Client: The target is the small subunit of assimilatory nitrite reductase (NAD(P)H) from Pseudomonadota.

Target sequence: MKDWTAVCSLDELPRLGARRVARARGMPVALFRTGDDRVFALLDRCPHKGGPLSQGIVYGDGVACPLHNQTISLADGHARAPDEGCTPTFACKLEDGRVWLDAEELAAKALDLQAPVAGPCAKAQA

Starting minibinder: SLDAFLDEIARAKSEEELQAAMRRALLFLERNPEARKEFKEKLEARKIKKESSYYERYMKIILANQ

Structure prediction before any mutation:
């Protein structure tokens, strides 16, 4: 059974905005809210130069990286063409007016990121 | 109106106010894509100046995208 951790209320996450969630270990997770109220979570790290995606500009289904305005798709963490690269995603849901993250992923996912910043996305590891 | 969004952006006094105003404008443009051309023209004509990297990146997105 998947354990969910509430990380903020939806009211704390503006439409077309972002919020940073600190972790005990590893890089922060960036939460995003689209204009149509979908919520997404990515590692707070742009695949190109490692810039904090939580400081990016959200529009459509993506977030523009704060360093070079490269767009990362919120659903899968992939850079949009012609840019390459991806950043890890975190399971995220909106329920009862709160944003929830997968507790196991928060504890263990992407703690020690060694994946390429740019280039084709690597397959998930076992 | 478009002028109302631009007035909000122009008179913002803090980074927080500026980002909120810009998000409101961008949300309107997502819901009303036909207004993007006029918004872009009015934004350029106003020559608003802000010392904000968020504003600079926002401008690049609005001016470059269709």
């Amino acid at each position: 059974m998947k354990d969910w951790t509430a990380v903020c209320s939806l009211d704390e996450l503006p439409r077309l905005g972002a919020r940073r969630v600190a972790r005990a270990r590893g890089m922060p997770v960036a939460l995003f809210r689209t204009g149509d109220d979908r919520v997404f979570a990515l590692l707070d790290r742009c695949p190109h130069k490692g810039g904090p995606l939580s400081q990016g500009i959200v529009y459509g289904d993506g977030v523009a990286c704060p360093l070079h305005n490269q767009t990362i798709s919120l659903a899968d963490g992939h850079a949009r063409a012609p840019d390459e690269g991806c950043t890890p995603t975190f399971a995220c849901k909106l329920e009862d007016g709160r944003v929830w993250l997968d507790a196991e992923e928060l504890a263990a996912k992407a703690l020690d990121l060694q994946a390429p910043v740019a280039g084709p996305c690597a397959k998930a590891q076992a | 109106s478009l002028d109302a969004f631009l007035d909000e952006i122009a008179r913002a006094k803090s980074e927080e106010e500026l980002q909120a105003a810009m998000r409101r404008a961008l949300l309107f443009l997502e819901r009303n894509p036909e207004a993007r051309k006029e918004f872009k023209e009015k934004l350029e004509a106003r020559k608003i100046k802000k010392e904000s990297s968020y504003y600079e990146r926002y401008m690049k997105i609005i001016l470059a995208n269709q």

Consultant: All the structures and binding effects discussed here are predicted by computation, not measured in a laboratory.

Client: What do the binder substitutions L27P and R31I do?

Consultant: Predicted binding is weaker. In helix 2, L27 lies against the target's R15, L16 and G35, and proline keeps only the first two. Isoleucine removes R31's positive charge from beside target R15, but also its hydrogen bond to the G35 backbone. Binder R23 loses its contacts too, perhaps because proline distorts the helix.

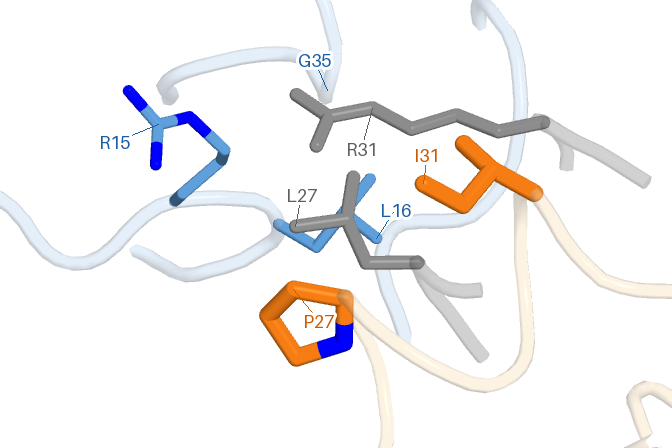
L27P and R31I near target R15, L16 and G35, with old side chains gray, new ones orange and target residues blue. Throughout, dashed lines are the polar contacts of just the one model drawn; the description keeps to bonds found in a majority of the models.

Client: What about E15Y, E30D and R57F?

Consultant: The binder is much less likely to bind, by the model, which cannot place it reliably. E15 has no stable contact to lose, but E30 touches target L16 and hydrogen-bonds to the G60 backbone, while R57, in helix 4, bonds to the target's Q55 backbone and rests on P66. Aspartate may be too short for the first bond, and a phenyl ring cannot make the second.

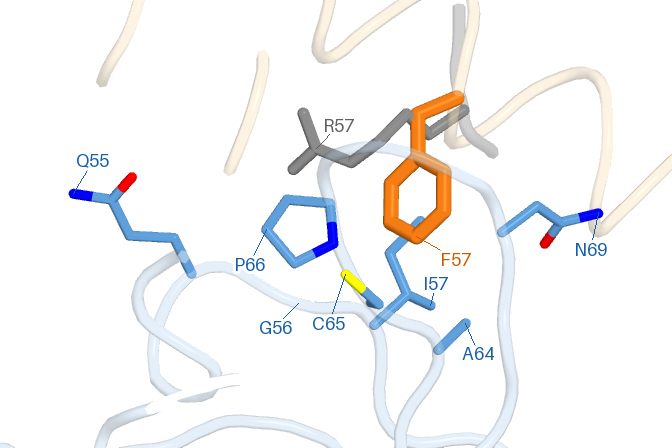
R57F with target Q55, G56, I57, A64, C65, P66 and N69.

Client: And E30Q with R57W?

Consultant: This pair weakens predicted binding and leaves the binder's placement uncertain. Glutamine keeps glutamate's length without its charge, and tryptophan replaces a flexible, charged side chain with rigid rings. Either could upset the bonds to the target backbone.

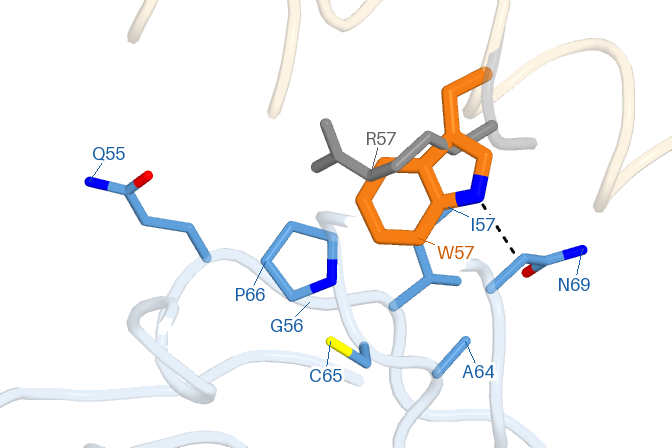
R57W with target Q55, G56, I57, A64, C65, P66 and N69.

Client: Suppose those positions take E30M and R57F.

Consultant: Predicted binding is far weaker, again without a dependable arrangement. Neither new side chain can replace the hydrogen bonds to target G60 and Q55, a plausible cause, though the two effects cannot be separated.

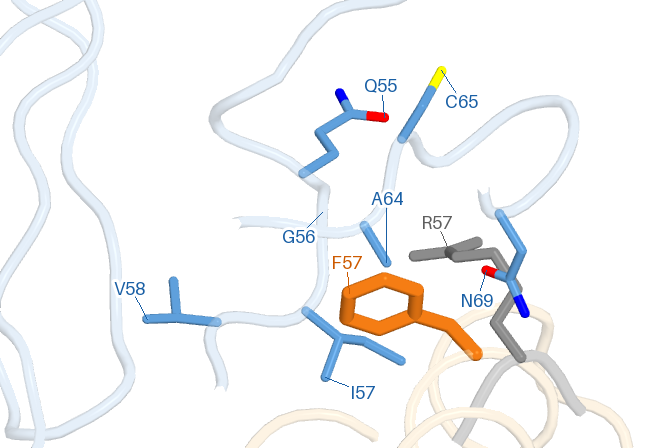
R57F, overlaid on the parent's pose, with target Q55, G56, I57, V58, A64, C65 and N69.

Client: How do Q19R and L26M fare?

Consultant: Predicted binding is stronger, and this becomes the parent sequence. Both sit in helix 2. Position 19 has no lasting target contact before or after, and methionine, hydrophobic like leucine, meets the same target residues, L16 and Y59. These contacts leave the gain unexplained.

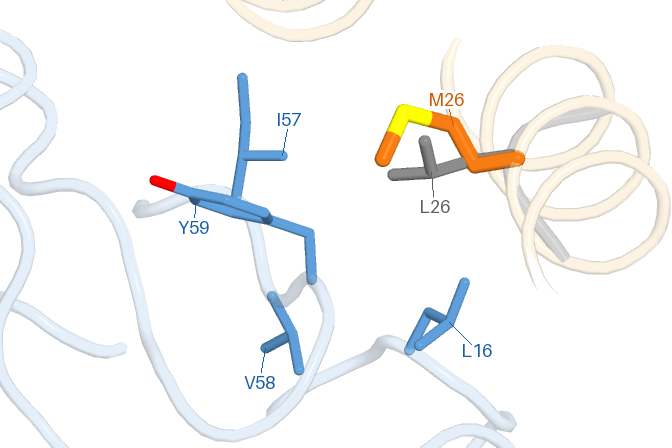
L26M with target L16, I57, V58 and Y59.

Client: What happens with M22G, M26L and Y55F?

Consultant: The model makes binding more likely, so all three enter the parent sequence. The restored leucine still sits against target L16 and Y59, binder positions 22 and 55 make no consistent contact, and binder Y58 loses touch with target I57. Any benefit may lie in how the binder's own helices fit together.

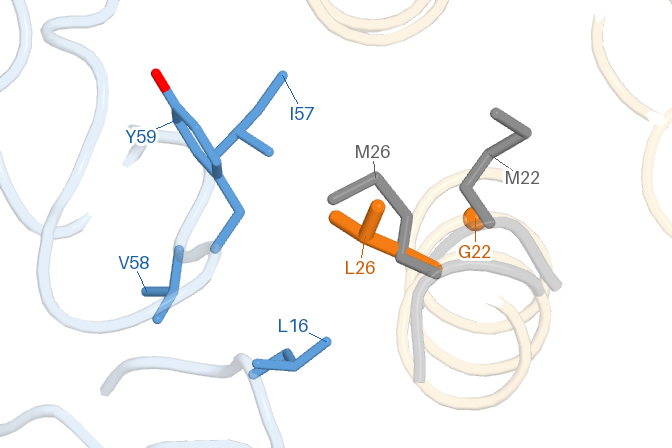
M26L and M22G with target L16, I57, V58 and Y59.

Client: What does the round with L27D, K42L and N65H show?

Consultant: Weaker predicted binding. Aspartate forms a salt bridge with target R15 but gives up leucine's packing against L16 and G35, which suggests that the charge pair is a poor trade for nonpolar contact. Binder position 42, in helix 3, stays out of the interface, and position 65, in a loop, only grazes target Y59 either way.

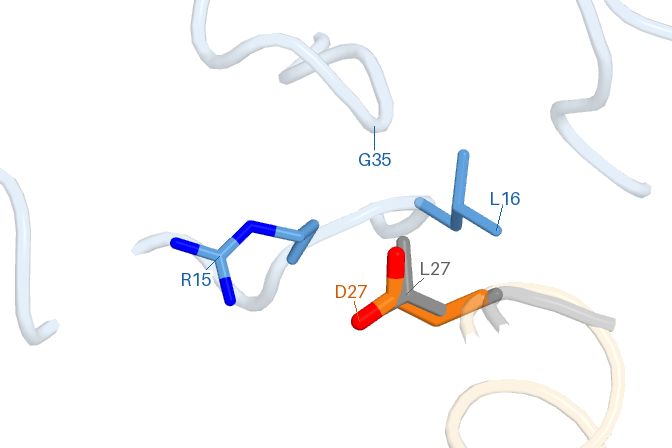
L27D with target R15, L16 and G35.

Client: And L27D with N65H alone?

Consultant: Predicted binding falls far below that of the parent sequence. D27 again loses target L16 and G35, now touching R15 without a salt bridge, and H65 drifts from target Y59. The only difference from the previous round is K42L, so that substitution seems to soften the loss, although it makes no direct contact.

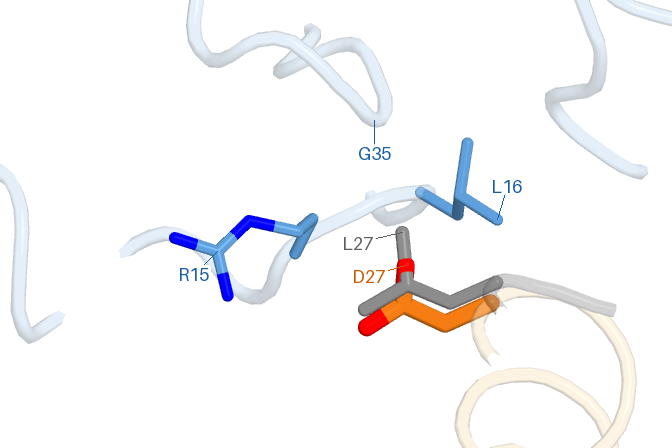
L27D with target R15, L16 and G35.

Client: What comes of K40A and I61F?

Consultant: They strengthen predicted binding and join the parent sequence. Position 40, in helix 3, has no regular target contact. In helix 4, phenylalanine keeps isoleucine's hold on target I57 and Y59 and reaches A64 in place of N69; a broad ring plausibly suits this hydrophobic strand surface.

Helix 2 adjusts too: the backbones of binder L29 and E30 now hydrogen-bond to target Y59, and E30 also lies against it. In exchange, binder L26, R31 and Y54 let go of target L16, G35 and I57, respectively. I61F is the likelier cause, but it is not tested alone.

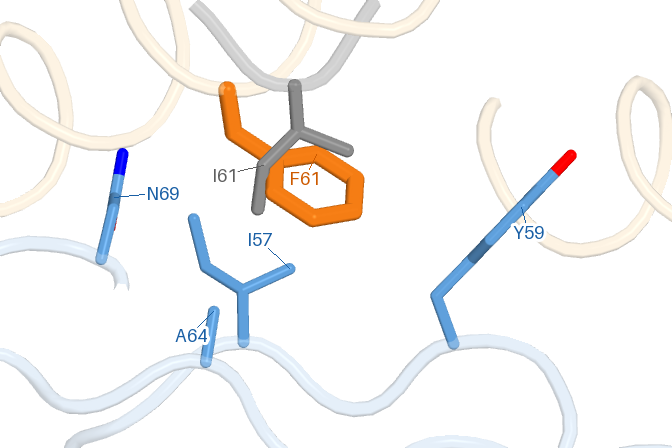
I61F with target I57, Y59, A64 and N69.

Client: How about E30D, R31H and F61A?

Consultant: Binding becomes far less likely, by the model, and no trustworthy complex emerges. Histidine should ease R31's repulsion with target R15. However, aspartate shortens the side chain that reaches target G60, and alanine removes the ring covering I57, Y59 and A64, so two anchors are probably compromised at once.

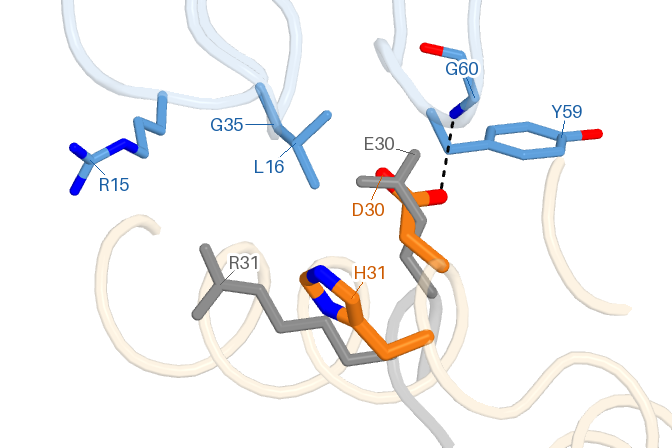
E30D and R31H with target R15, L16, G35, Y59 and G60.

Client: What is the effect of R19N and L27M?

Consultant: Predicted binding is much weaker. Asparagine loses R19's faint touch on target Q55. Methionine keeps target L16 but swaps G35 for R15, and binder R57 loses its bond to the P66 backbone. Leucine's branched shape may matter beyond its hydrophobicity, though R19N could share responsibility.

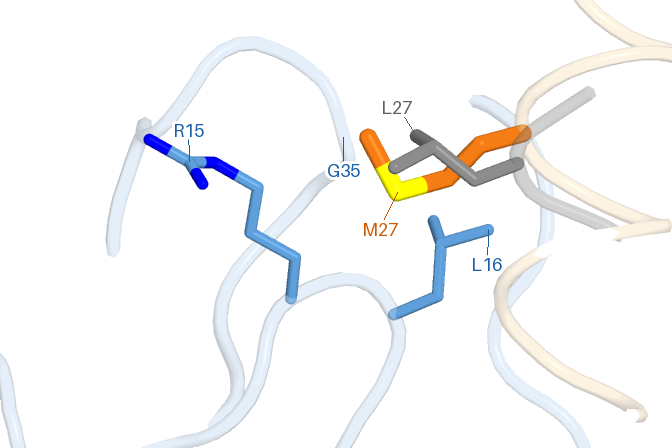
L27M with target R15, L16 and G35.

Client: And L26V with L29W?

Consultant: The model rates this variant less likely to bind. The shorter valine touches target L16 instead of Y59. Tryptophan leans on Y59, but the backbone hydrogen bonds to it from binder positions 29 and 30 disappear. The added bulk apparently does not repay them, even with binder R31 regaining its bond to target G35.

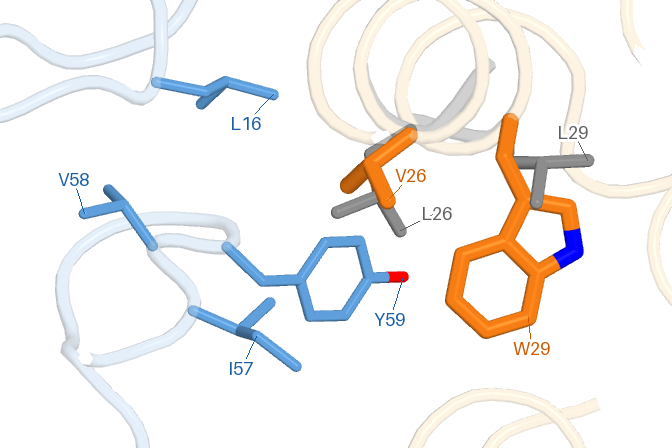
L26V and L29W with target L16, I57, V58 and Y59.

Client: What about R23W and R57F?

Consultant: Predicted binding weakens sharply. In helix 2, tryptophan trades R23's contact with target P14 for R15, keeping L16. F57 spreads over target G56, I57, A64, C65, P66 and N69, but the position's hydrogen bonds to Q55, P66 and N69 are gone, as is binder E30's backbone bond to Y59. Wider packing does not seem to offset these losses.

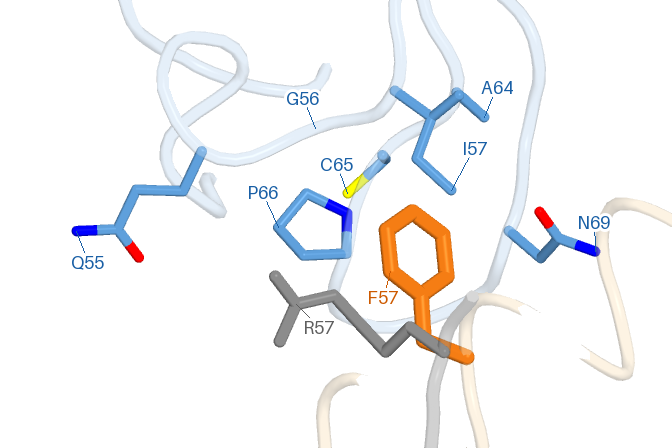
R57F with target Q55, G56, I57, A64, C65, P66 and N69.

Client: Where do L29F, E30P and Y58N lead?

Consultant: To far weaker predicted binding, with the binder's position unresolved. Binder L29 and E30 both bond to target Y59 through their backbones, which proline could bend, and proline cannot reach G60 as glutamate does. Asparagine also removes the Y58 ring, which in the current parent sequence rests on target I57.

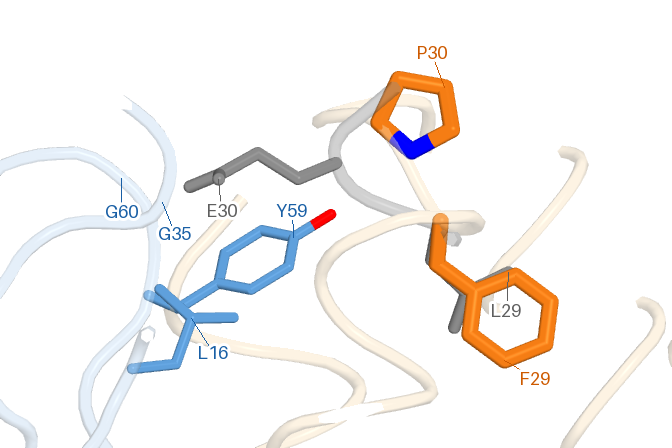
E30P and L29F, overlaid on the parent's pose, with target L16, G35, Y59 and G60.

Client: How do R23N and L26R turn out?

Consultant: This variant is much less likely to bind, by the model, which finds no convincing placement. Asparagine lacks the long carbon chain that R23 lays along target P14 and L16. Arginine brings a charge to where L26 meets target Y59, probably a poor match for that hydrophobic patch.

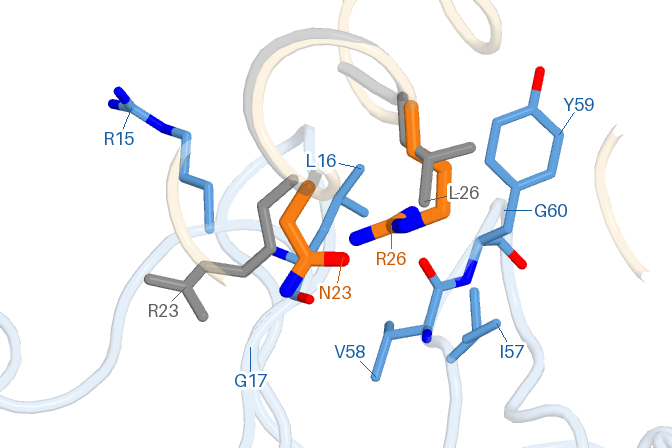
R23N and L26R, overlaid on the parent's pose, with target R15, L16, G17, I57, V58, Y59 and G60.

Client: What about R36L, Y58F and F61H?

Consultant: Predicted binding is weaker. R36, in helix 3, both hydrogen-bonds to target Y59 and lies against it, and leucine does neither. F58 only brushes target I57, and the smaller, more polar H61 keeps I57 and Y59 but misses A64. Binder L29 and E30 also lose their backbone bonds, so a looser hold on Y59 is a likely explanation.

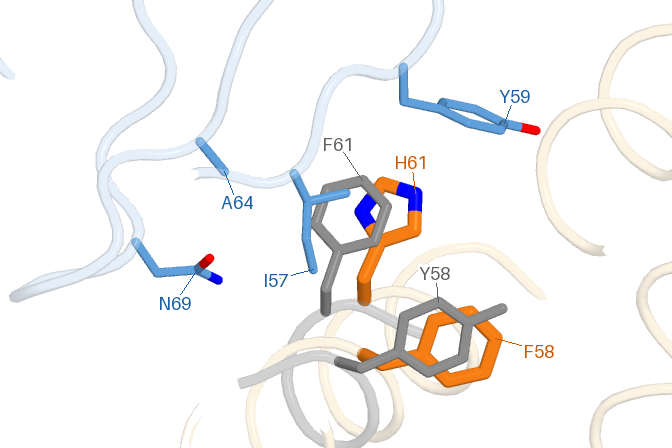
F61H and Y58F with target I57, Y59, A64 and N69.

Client: And R57S with F61W?

Consultant: Predicted binding is essentially unchanged, so the parent sequence stays. Serine keeps a hydrogen bond to the target's P66 backbone while losing those to Q55 and N69. Tryptophan covers target I57 and Y59 but not A64. Either both substitutions are tolerated or one offsets the other.

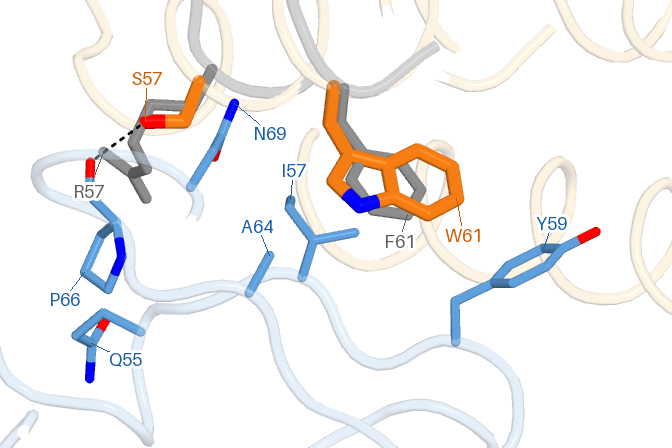
F61W and R57S with target Q55, I57, Y59, A64, P66 and N69.

Client: Which design is best overall?

Consultant: The one carrying Q19R, M22G, K40A, Y55F and I61F. Its predicted binding is far stronger than the starting design's, and its interface is modelled with confidence.

Final sequence: SLDAFLDEIARAKSEEELRAAGRRALLFLERNPEARKEFAEKLEARKIKKESSYFERYMKFILANQ

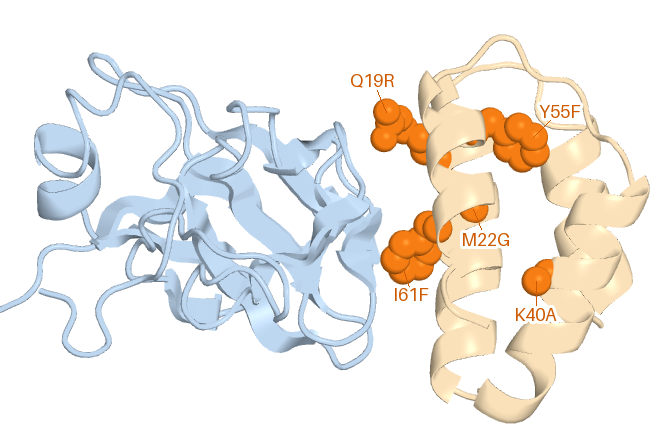
The whole final complex, with the target pale blue, the binder pale orange and side chains that differ from the start as orange spheres.

Client: What does this target want from a binder?

Consultant: The predictions favor hydrophobic cover on the target's strands, edged by hydrogen bonds. Target I57, Y59 and A64 suit a large aromatic at binder position 61, supported by Y58 and by leucine or methionine at 26. Target Y59 also takes hydrogen bonds from binder R36 and the backbone at 29 and 30. Around target P14, L16 and G35, the model prefers the binder's long R23 and branched L27.

Exposed target backbone favors polar partners: glutamate at binder position 30 for G60, and arginine at 57 for Q55, P66 and N69, although serine serves alongside F61W.

The predictions discourage proline in helix 2, charge at binder positions 26 or 27, aromatics at 57, shrinking 61 and replacing E30. These substitutions all come with others, so each warning is an inference from the pattern.